Fitting an Antibody to a TlpA Family Disulfide Reductase

A protein surface that mixes exposed hydrophobic side chains with charged and polar groups poses a chemical problem: a binder must cover the oily parts while compensating any polar group it takes away from water. Here the target is a TlpA family protein disulfide reductase from the Chryseobacterium group, and the binder is an antibody Fv. All structures and effects on binding are computed rather than measured, and may be mistaken.

The target sequence is: MKRFAIGLAIIGSTLLNAQAIDNIVAKNIEGKNVALKDMNNEKPLVMSFWATWCLPCMEELNVVNENLEEWKKERDFDFVAVSTDDPRTVAKVKTVVKGKGWEFDQVLLDSSQSIKRQLNVNNVPTTLVYYKNKLVYSHVGYVPGDEVTLFEELKKLQ

The starting antibody is: VH: EVQLVQSGAEVKKPGESLKISCKGSGYTFTSYWIGWVRQMPGKGLEWMGMILPGWDTSYYSEKFKVQVTISADKSISTAYLQWSSLKASDTAMYYCARGNEGNPFYYAYWGQGTLVTVSS VL: DIVMTQTPLSLSVTPGQPASISCRSSQSDKDSFGNIQPHWYLQKPGQSPQLLIYETSNRASGVPDRFSGSGSGTDFTLKISRVEAEDVGVYYCMQQPGPYGTFGQGTKVEIK

Co-folded model of the target and the binder:
Amino acid sequence: MKRFAIGLAIIGSTLLNAQAIDNIVAKNIEGKNVALKDMNNEKPLVMSFWATWCLPCMEELNVVNENLEEWKKERDFDFVAVSTDDPRTVAKVKTVVKGKGWEFDQVLLDSSQSIKRQLNVNNVPTTLVYYKNKLVYSHVGYVPGDEVTLFEELKKLQ
Amino acid sequence: EVQLVQSGAEVKKPGESLKISCKGSGYTFTSYWIGWVRQMPGKGLEWMGMILPGWDTSYYSEKFKVQVTISADKSISTAYLQWSSLKASDTAMYYCARGNEGNPFYYAYWGQGTLVTVSS
Amino acid sequence: DIVMTQTPLSLSVTPGQPASISCRSSQSDKDSFGNIQPHWYLQKPGQSPQLLIYETSNRASGVPDRFSGSGSGTDFTLKISRVEAEDVGVYYCMQQPGPYGTFGQGTKVEIK
């Protein structure tokens, strides 16, 4: 049964969050619908929740962008930035991404904030990693060095 | 020391344009939000908007979104508040303030204020 | 949108006595991130506002410990354990959990 509200033990607690992303579809900054299940494949999916007004988010995403190509050569993964900007600020998202020159695998818009609620994301920045339909990493906040910890955890995934 | 120094008092007529300034020093100007706050005579504080100078983006209170323009010149560490056509109701004290590094936002450093008087 | 409502709007206090100012937010937690954590500012006569309390209960640098903040949900309180003459002014609660800030109406504190 598909109730994730309180997590009924009979489903197996470690698998509840993997099912949470199978039905997620969001527009990207180009206006195309993207289904997360199509990205959740043989490699880890990193979801970074951010907003255009969030300074720690900007610091983290800049550092990730600077390292992304090199990291992917060592351990491949998909990196998806999920904007939590509401309808008043969502128009700024594309401009920010283009102005910063970020080249993530996707930049998704969650202007209704339904994705962050479904995945229990209460703060920005927040990083979630899904691998083989399981949530395998969750981190709230950012201080310099957290991006290194994230990549070390990605390298451990088998 | 972190300091915010605002431009001097202004006496204007309705319909005139105005641009007032807030110069930041003692910190990395481009790394912190600058907020603007209005206080009408005998009234409370009203948050107008803010700008991140290094990022050239601004956010406005719904009330002020079409009434003012917030901008910055990072080469001289200065933020601006601008009207294209002043009204008598724009008579107020205007403060700039520097935000903290994260969220929720709060303002620990304030300018001395700029009194704007618009009289017909 | 969001309204910060302060009570009382005016307060007259005998020196040395306590004072308490309430602030209520109309904001739903579903419209933003996390719990509301308002800030408190004092504007003394003829001066710029100054930060007293940030994020509900943290005193700003140089603020005496007679000032304390508390609260949760949508209801918050600033307390002054013993009001002194230098505490005269207008007190504002304020929140800015995202890019939009909102001040309360202010509470004027006077000495009897």

Residues are numbered sequentially along each chain, not by an antibody convention. Antibody residues carry the label VH or VL, and unlabelled residues belong to the target. Each mutant is made from, and compared with, the best design so far, called the incumbent.

The first mutation is VH T57I, in CDR-H2, where the threonine only grazes the target's Lys92. For this mutant, the interface is predicted to bind better, and it becomes the incumbent. The isoleucine rests against Met58, and nearby VH Trp55 gains contact with Asn62 and Trp102. Trading a hydroxyl for more hydrocarbon probably suits the nonpolar methionine.

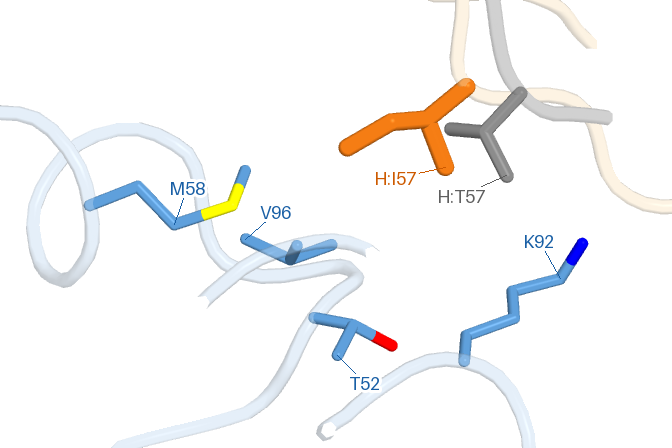
VH T57I, with the old side chain gray, the new one orange, and target Thr52, Met58, Lys92 and Val96 blue. The close-ups each come from a single predicted structure, whose polar contacts are dashed; the text goes by what most predictions agree on, which may be fewer bonds.

VL P97D replaces a CDR-L3 proline that scarcely reaches Trp53. Introduced into the incumbent, it produces a predicted gain in binding and is kept. The aspartate forms a salt bridge with Arg88, and VL Pro99 gains contact with Thr89. The charge pair seems to outweigh what is lost: VH Trp55 leaves Leu55, and VH Tyr59 gives up its hydrogen bonds to the target backbone.

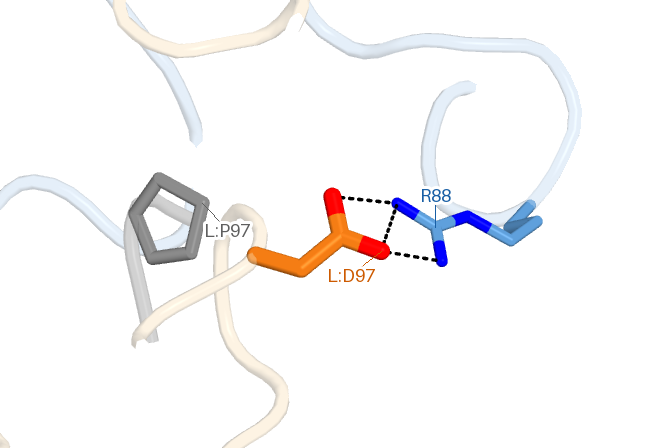
VL P97D beside target Arg88.

The next mutant combines VH W33Y, S58D and E101P. The CDR-H1 tryptophan lies against Trp53, the CDR-H2 serine hydrogen-bonds through its backbone to Lys92, and the CDR-H3 glutamate brushes Leu55 and Pro56. This set outperforms the incumbent in predicted binding, and all three mutations are carried forward. VH Tyr33 packs against Leu55 and hydrogen-bonds to the backbone of Trp53 and Leu55, while the other two positions keep their contacts. VH Leu52 also meets Trp53, and VH Tyr59 regains its backbone partners. The new hydroxyl is a plausible cause, but this mutant alone cannot assign credit.

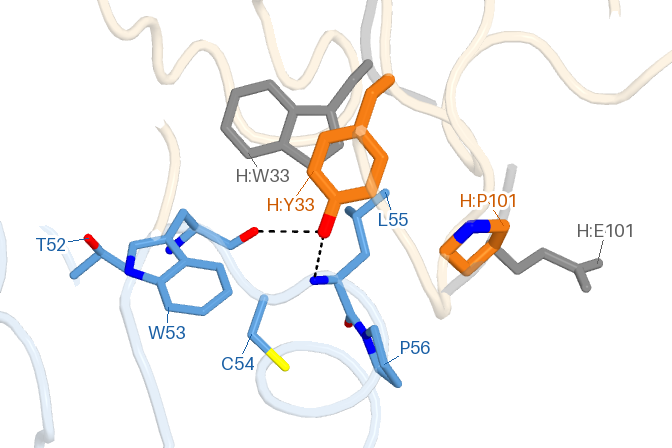
VH W33Y and E101P with the target segment from Thr52 to Pro56.

VH S31G removes a CDR-H1 side chain that lies at the fringe of Leu55. With this mutation, the modelled complex stays about as strong as before, and the incumbent stands. Glycine makes the same marginal contact, which suggests that the serine contributes little.

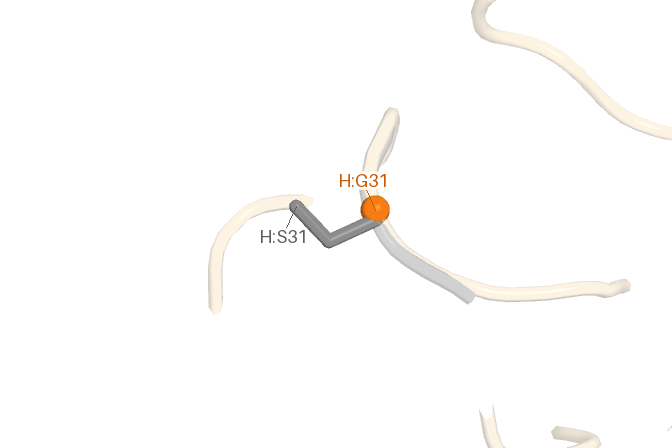
VH S31G, with no target residue near enough to draw.

VH Y33W restores the original tryptophan in place of the tyrosine that bonds to the backbone of Trp53 and Leu55. With it in place, the target is predicted to be engaged less well, so the tyrosine stays. The tryptophan lies against Trp53, and VH Trp55 and VH Pro101 pick up Leu55, but the hydrogen bonds vanish and VH Leu52 leaves Trp53. This reversion isolates the position, and implies that a hydroxyl able to reach the backbone is worth more here than a larger ring.

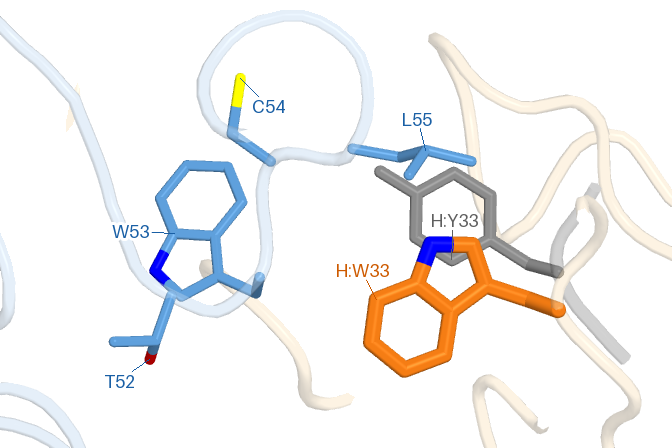
VH Y33W with target Thr52, Trp53, Cys54 and Leu55.

VL F33Q alters a CDR-L1 phenylalanine that leans on Lys116 and Arg117. Given this mutation, the antibody is expected to roughly equal the incumbent in binding, and it is not adopted. The glutamine hydrogen-bonds to Asp86 and Gln113, and through its backbone to Lys116. These bonds may only repay the cost of lost packing and displaced water.

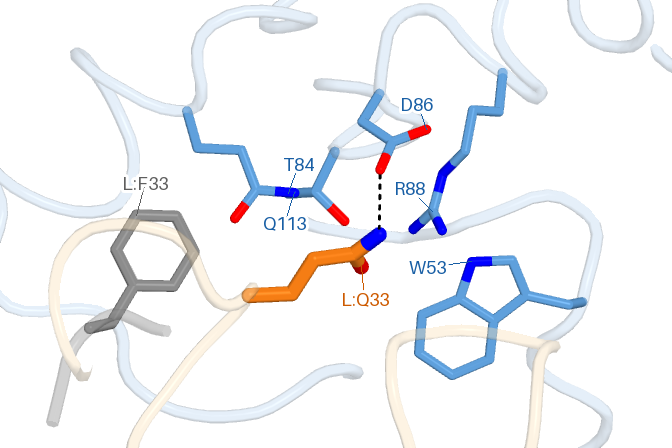
VL F33Q, with the old binder laid onto the new pose, near target Trp53, Asp86 and Gln113.

VH Y32V, VH W55M and VL D97W come together. The CDR-H1 tyrosine skims Leu55, the CDR-H2 tryptophan contacts Met58, Asn62, Lys100 and Trp102, and the aspartate pairs with Arg88 while lying near the like charge of Asp86. For this mutant, predicted binding is far worse, and it is discarded. The valine still skims Leu55, the methionine reaches Val96 and Lys100, and VL Trp97 finds no stable partner. VH Tyr33 also loses its hydrogen bonds, although VH Asp58 gains a salt bridge with Lys92. Losing both the broad ring and the Arg88 pairing probably hurts, but their shares cannot be separated.

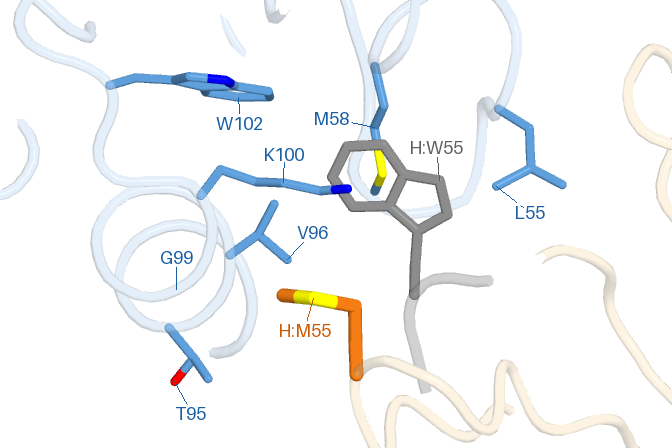
VH W55M among target Met58, Val96, Lys100 and Trp102.

VL F33Y adds a hydroxyl to the ring that rests on Lys116 and Arg117. Introduced into the incumbent, it produces no net change in predicted binding, and phenylalanine remains. The tyrosine instead lies against Trp53 and Asp86, hydrogen-bonding to the former and to the backbone of the latter. This loop apparently can exchange one set of contacts for another of similar value.

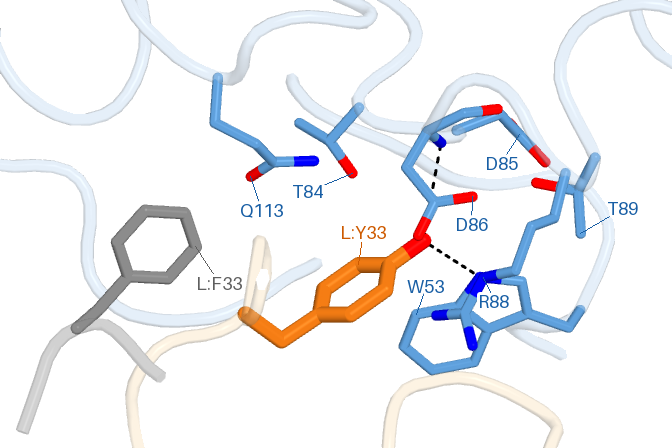
VL F33Y, with the old binder laid onto the new pose, near target Trp53, Thr84 and Asp86.

Another mutant carries VH Y32W, W55M and I57F. It replaces the tyrosine bordering Leu55, the tryptophan spanning Met58, Asn62, Lys100 and Trp102, and the isoleucine touching Met58 and Val96. This set underperforms the incumbent by a wide margin in computed binding and is dropped. VH Trp32 makes no lasting contact, VH Met55 retains only Met58, and VH Phe57 only Val96. Thinner CDR-H2 packing is a likely explanation, though no single mutation can be blamed.

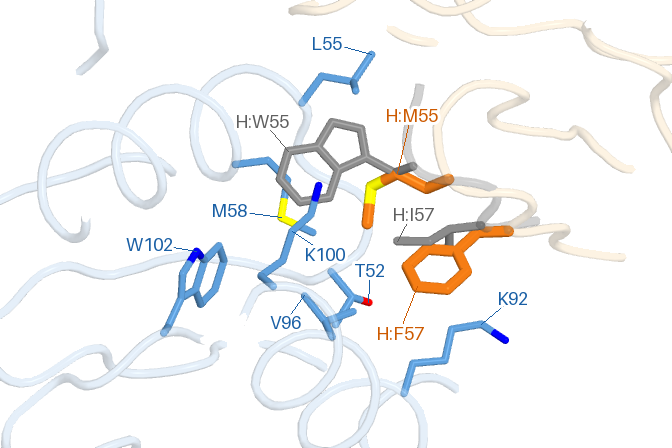
VH W55M and I57F with target Met58, Val96, Lys100 and Trp102.

VH W55V and I57F change the same pair over Met58, now alongside VL G98Q, at a CDR-L3 glycine that just reaches Trp53. Owing to these mutations, the modelled complex weakens greatly, and the incumbent is retained. The valine merely grazes Lys100, and the phenylalanine touches Thr52 and Val96 but not Met58. The glutamine packs against Trp53, while VL Tyr100 loses Thr89. Valine may be too small to replace an indole ring, although its companions could also contribute.

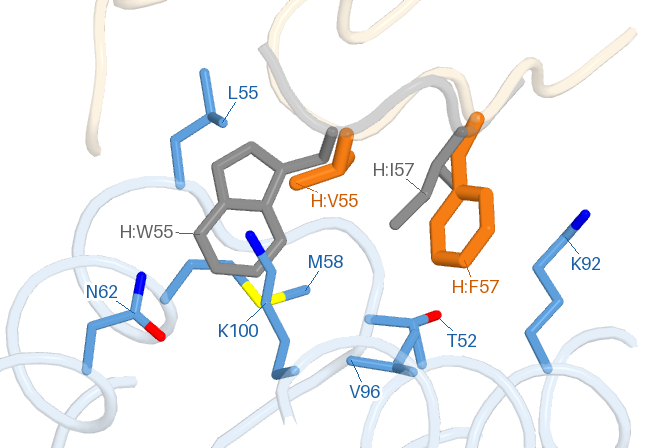
VH W55V and I57F with target Thr52, Met58, Val96 and Lys100.

VH W55F, VH P101S and VL Y100F replace that same tryptophan, the proline beside Leu55 and Pro56, and a CDR-L3 tyrosine lying on Arg88 and Thr89. With these in place, the target is predicted to be engaged worse than by the incumbent, and none is kept. VH Phe55 holds Met58 and Lys100 but misses Asn62 and Trp102, while the other two positions keep their contacts. VH Asp58 gains a salt bridge with Lys92, but VH Tyr33 loses its hydrogen bonds. That loss and the smaller ring are both plausible causes.

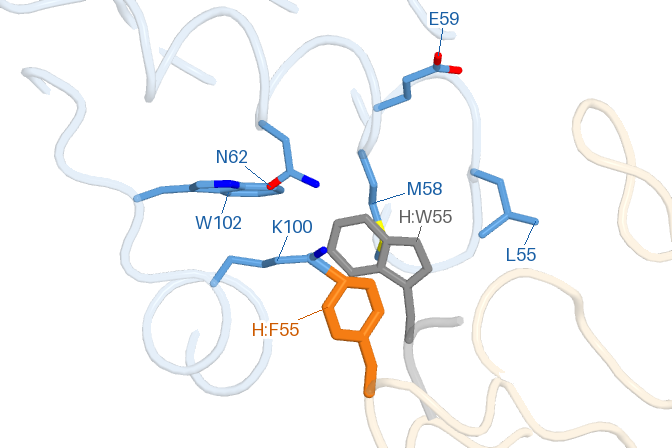
VH W55F with target Met58, Asn62, Lys100 and Trp102.

VH Y59M replaces a CDR-H2 tyrosine that hydrogen-bonds to the Thr52 side chain and the backbone of Thr52 and Trp53, while packing against Trp53, Thr89 and Lys92. Given this mutation, the antibody is expected to fall short of the incumbent in binding, so the tyrosine stays. Methionine preserves the packing partners but not the hydrogen bonds, and VL Pro99 and VL Tyr100 both lose Thr89. Nonpolar contact alone seems insufficient here.

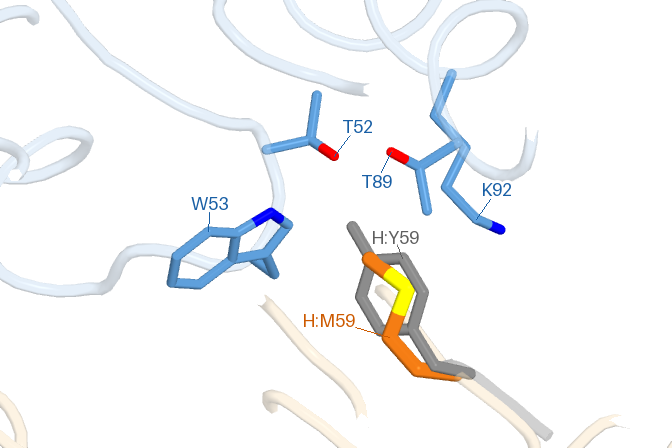
VH Y59M with target Thr52, Trp53, Thr89 and Lys92.

VH Y33G, G54R and P101L alter the tyrosine bonded to the backbone of Trp53 and Leu55, a CDR-H2 glycine at the edge of Lys100, and the proline near Leu55 and Pro56. For this mutant, the interface is predicted to bind far worse, and it is set aside. The arginine forms a salt bridge with Glu59 and the leucine remains peripheral, but VH Gly33 hardly reaches Leu55, and VH Trp55 loses Trp102. Removal of the tyrosine probably contributes, as the earlier reversion suggests, though it is not isolated here.

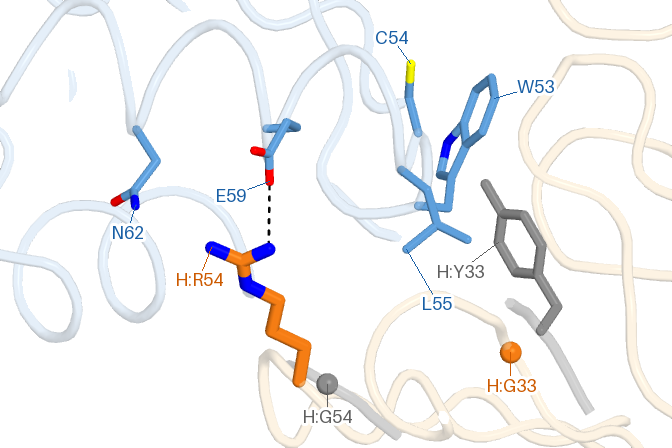
VH Y33G and G54R with target Trp53, Leu55 and Glu59.

VL F33G removes the ring lying on Lys116 and Arg117 altogether. Introduced into the incumbent, it leaves predicted binding essentially unchanged and is not taken up. The glycine makes a hydrogen bond through its backbone to Lys116. Since glutamine, tyrosine and glycine all match phenylalanine, this side chain appears dispensable.

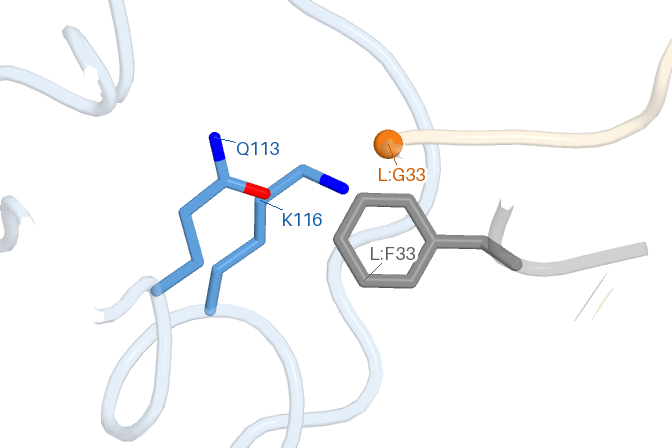
VL F33G, with the old binder laid onto the new pose, near target Gln113 and Lys116.

VH P101W puts a large ring where proline lightly touches Leu55 and Pro56. The mutant matches the incumbent in computed binding, and proline is retained. The tryptophan packs against Leu55, Pro56, Glu59 and Tyr142 and hydrogen-bonds to Glu59. The contacts do not explain why this brings no gain.

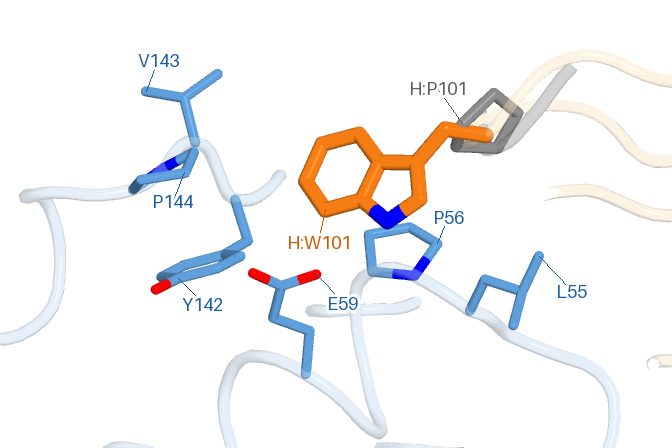
VH P101W with target Leu55, Pro56, Glu59 and Tyr142.

The best design overall therefore carries VH W33Y, T57I, S58D and E101P with VL P97D. It is predicted to bind far better than the starting antibody, and its interface is modelled with confidence.

Its sequence is: VH: EVQLVQSGAEVKKPGESLKISCKGSGYTFTSYYIGWVRQMPGKGLEWMGMILPGWDIDYYSEKFKVQVTISADKSISTAYLQWSSLKASDTAMYYCARGNPGNPFYYAYWGQGTLVTVSS VL: DIVMTQTPLSLSVTPGQPASISCRSSQSDKDSFGNIQPHWYLQKPGQSPQLLIYETSNRASGVPDRFSGSGSGTDFTLKISRVEAEDVGVYYCMQQDGPYGTFGQGTKVEIK

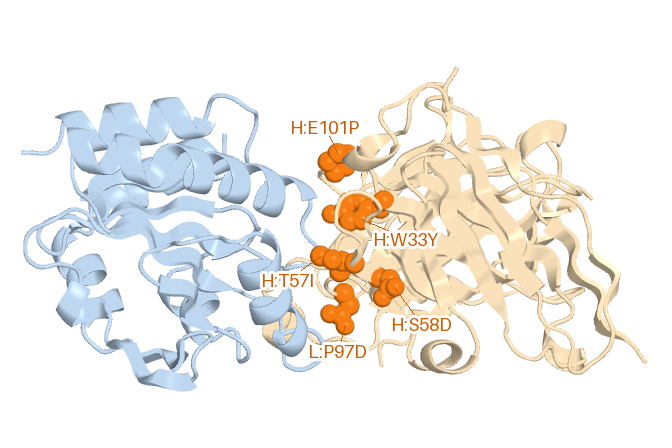
The whole final complex, with the target pale blue, the binder pale orange, and side chains that differ from the start as orange spheres.

The predictions favor a binder that meets each part of this site with a different chemistry. The target backbone from Thr52 to Leu55 calls for tyrosines at VH 33 and VH 59, which supply hydrogen bonds as well as packing. The patch around Met58, Val96 and Trp102 suits a branched hydrocarbon, isoleucine, at VH 57 and apparently a broad tryptophan at VH 55, although that ring is only ever replaced alongside other mutations. Arg88 favors a carboxylate at VL 97, with VL Pro99 and VL Tyr100 packing nearby.

The predictions argue against removing those VH tyrosines, shrinking VH 55 or giving up the charge pair with Arg88. VH 31, VH 101 and VL 33 tolerate the single mutations tried, and the new contacts made at the latter two bring no predicted gain in binding.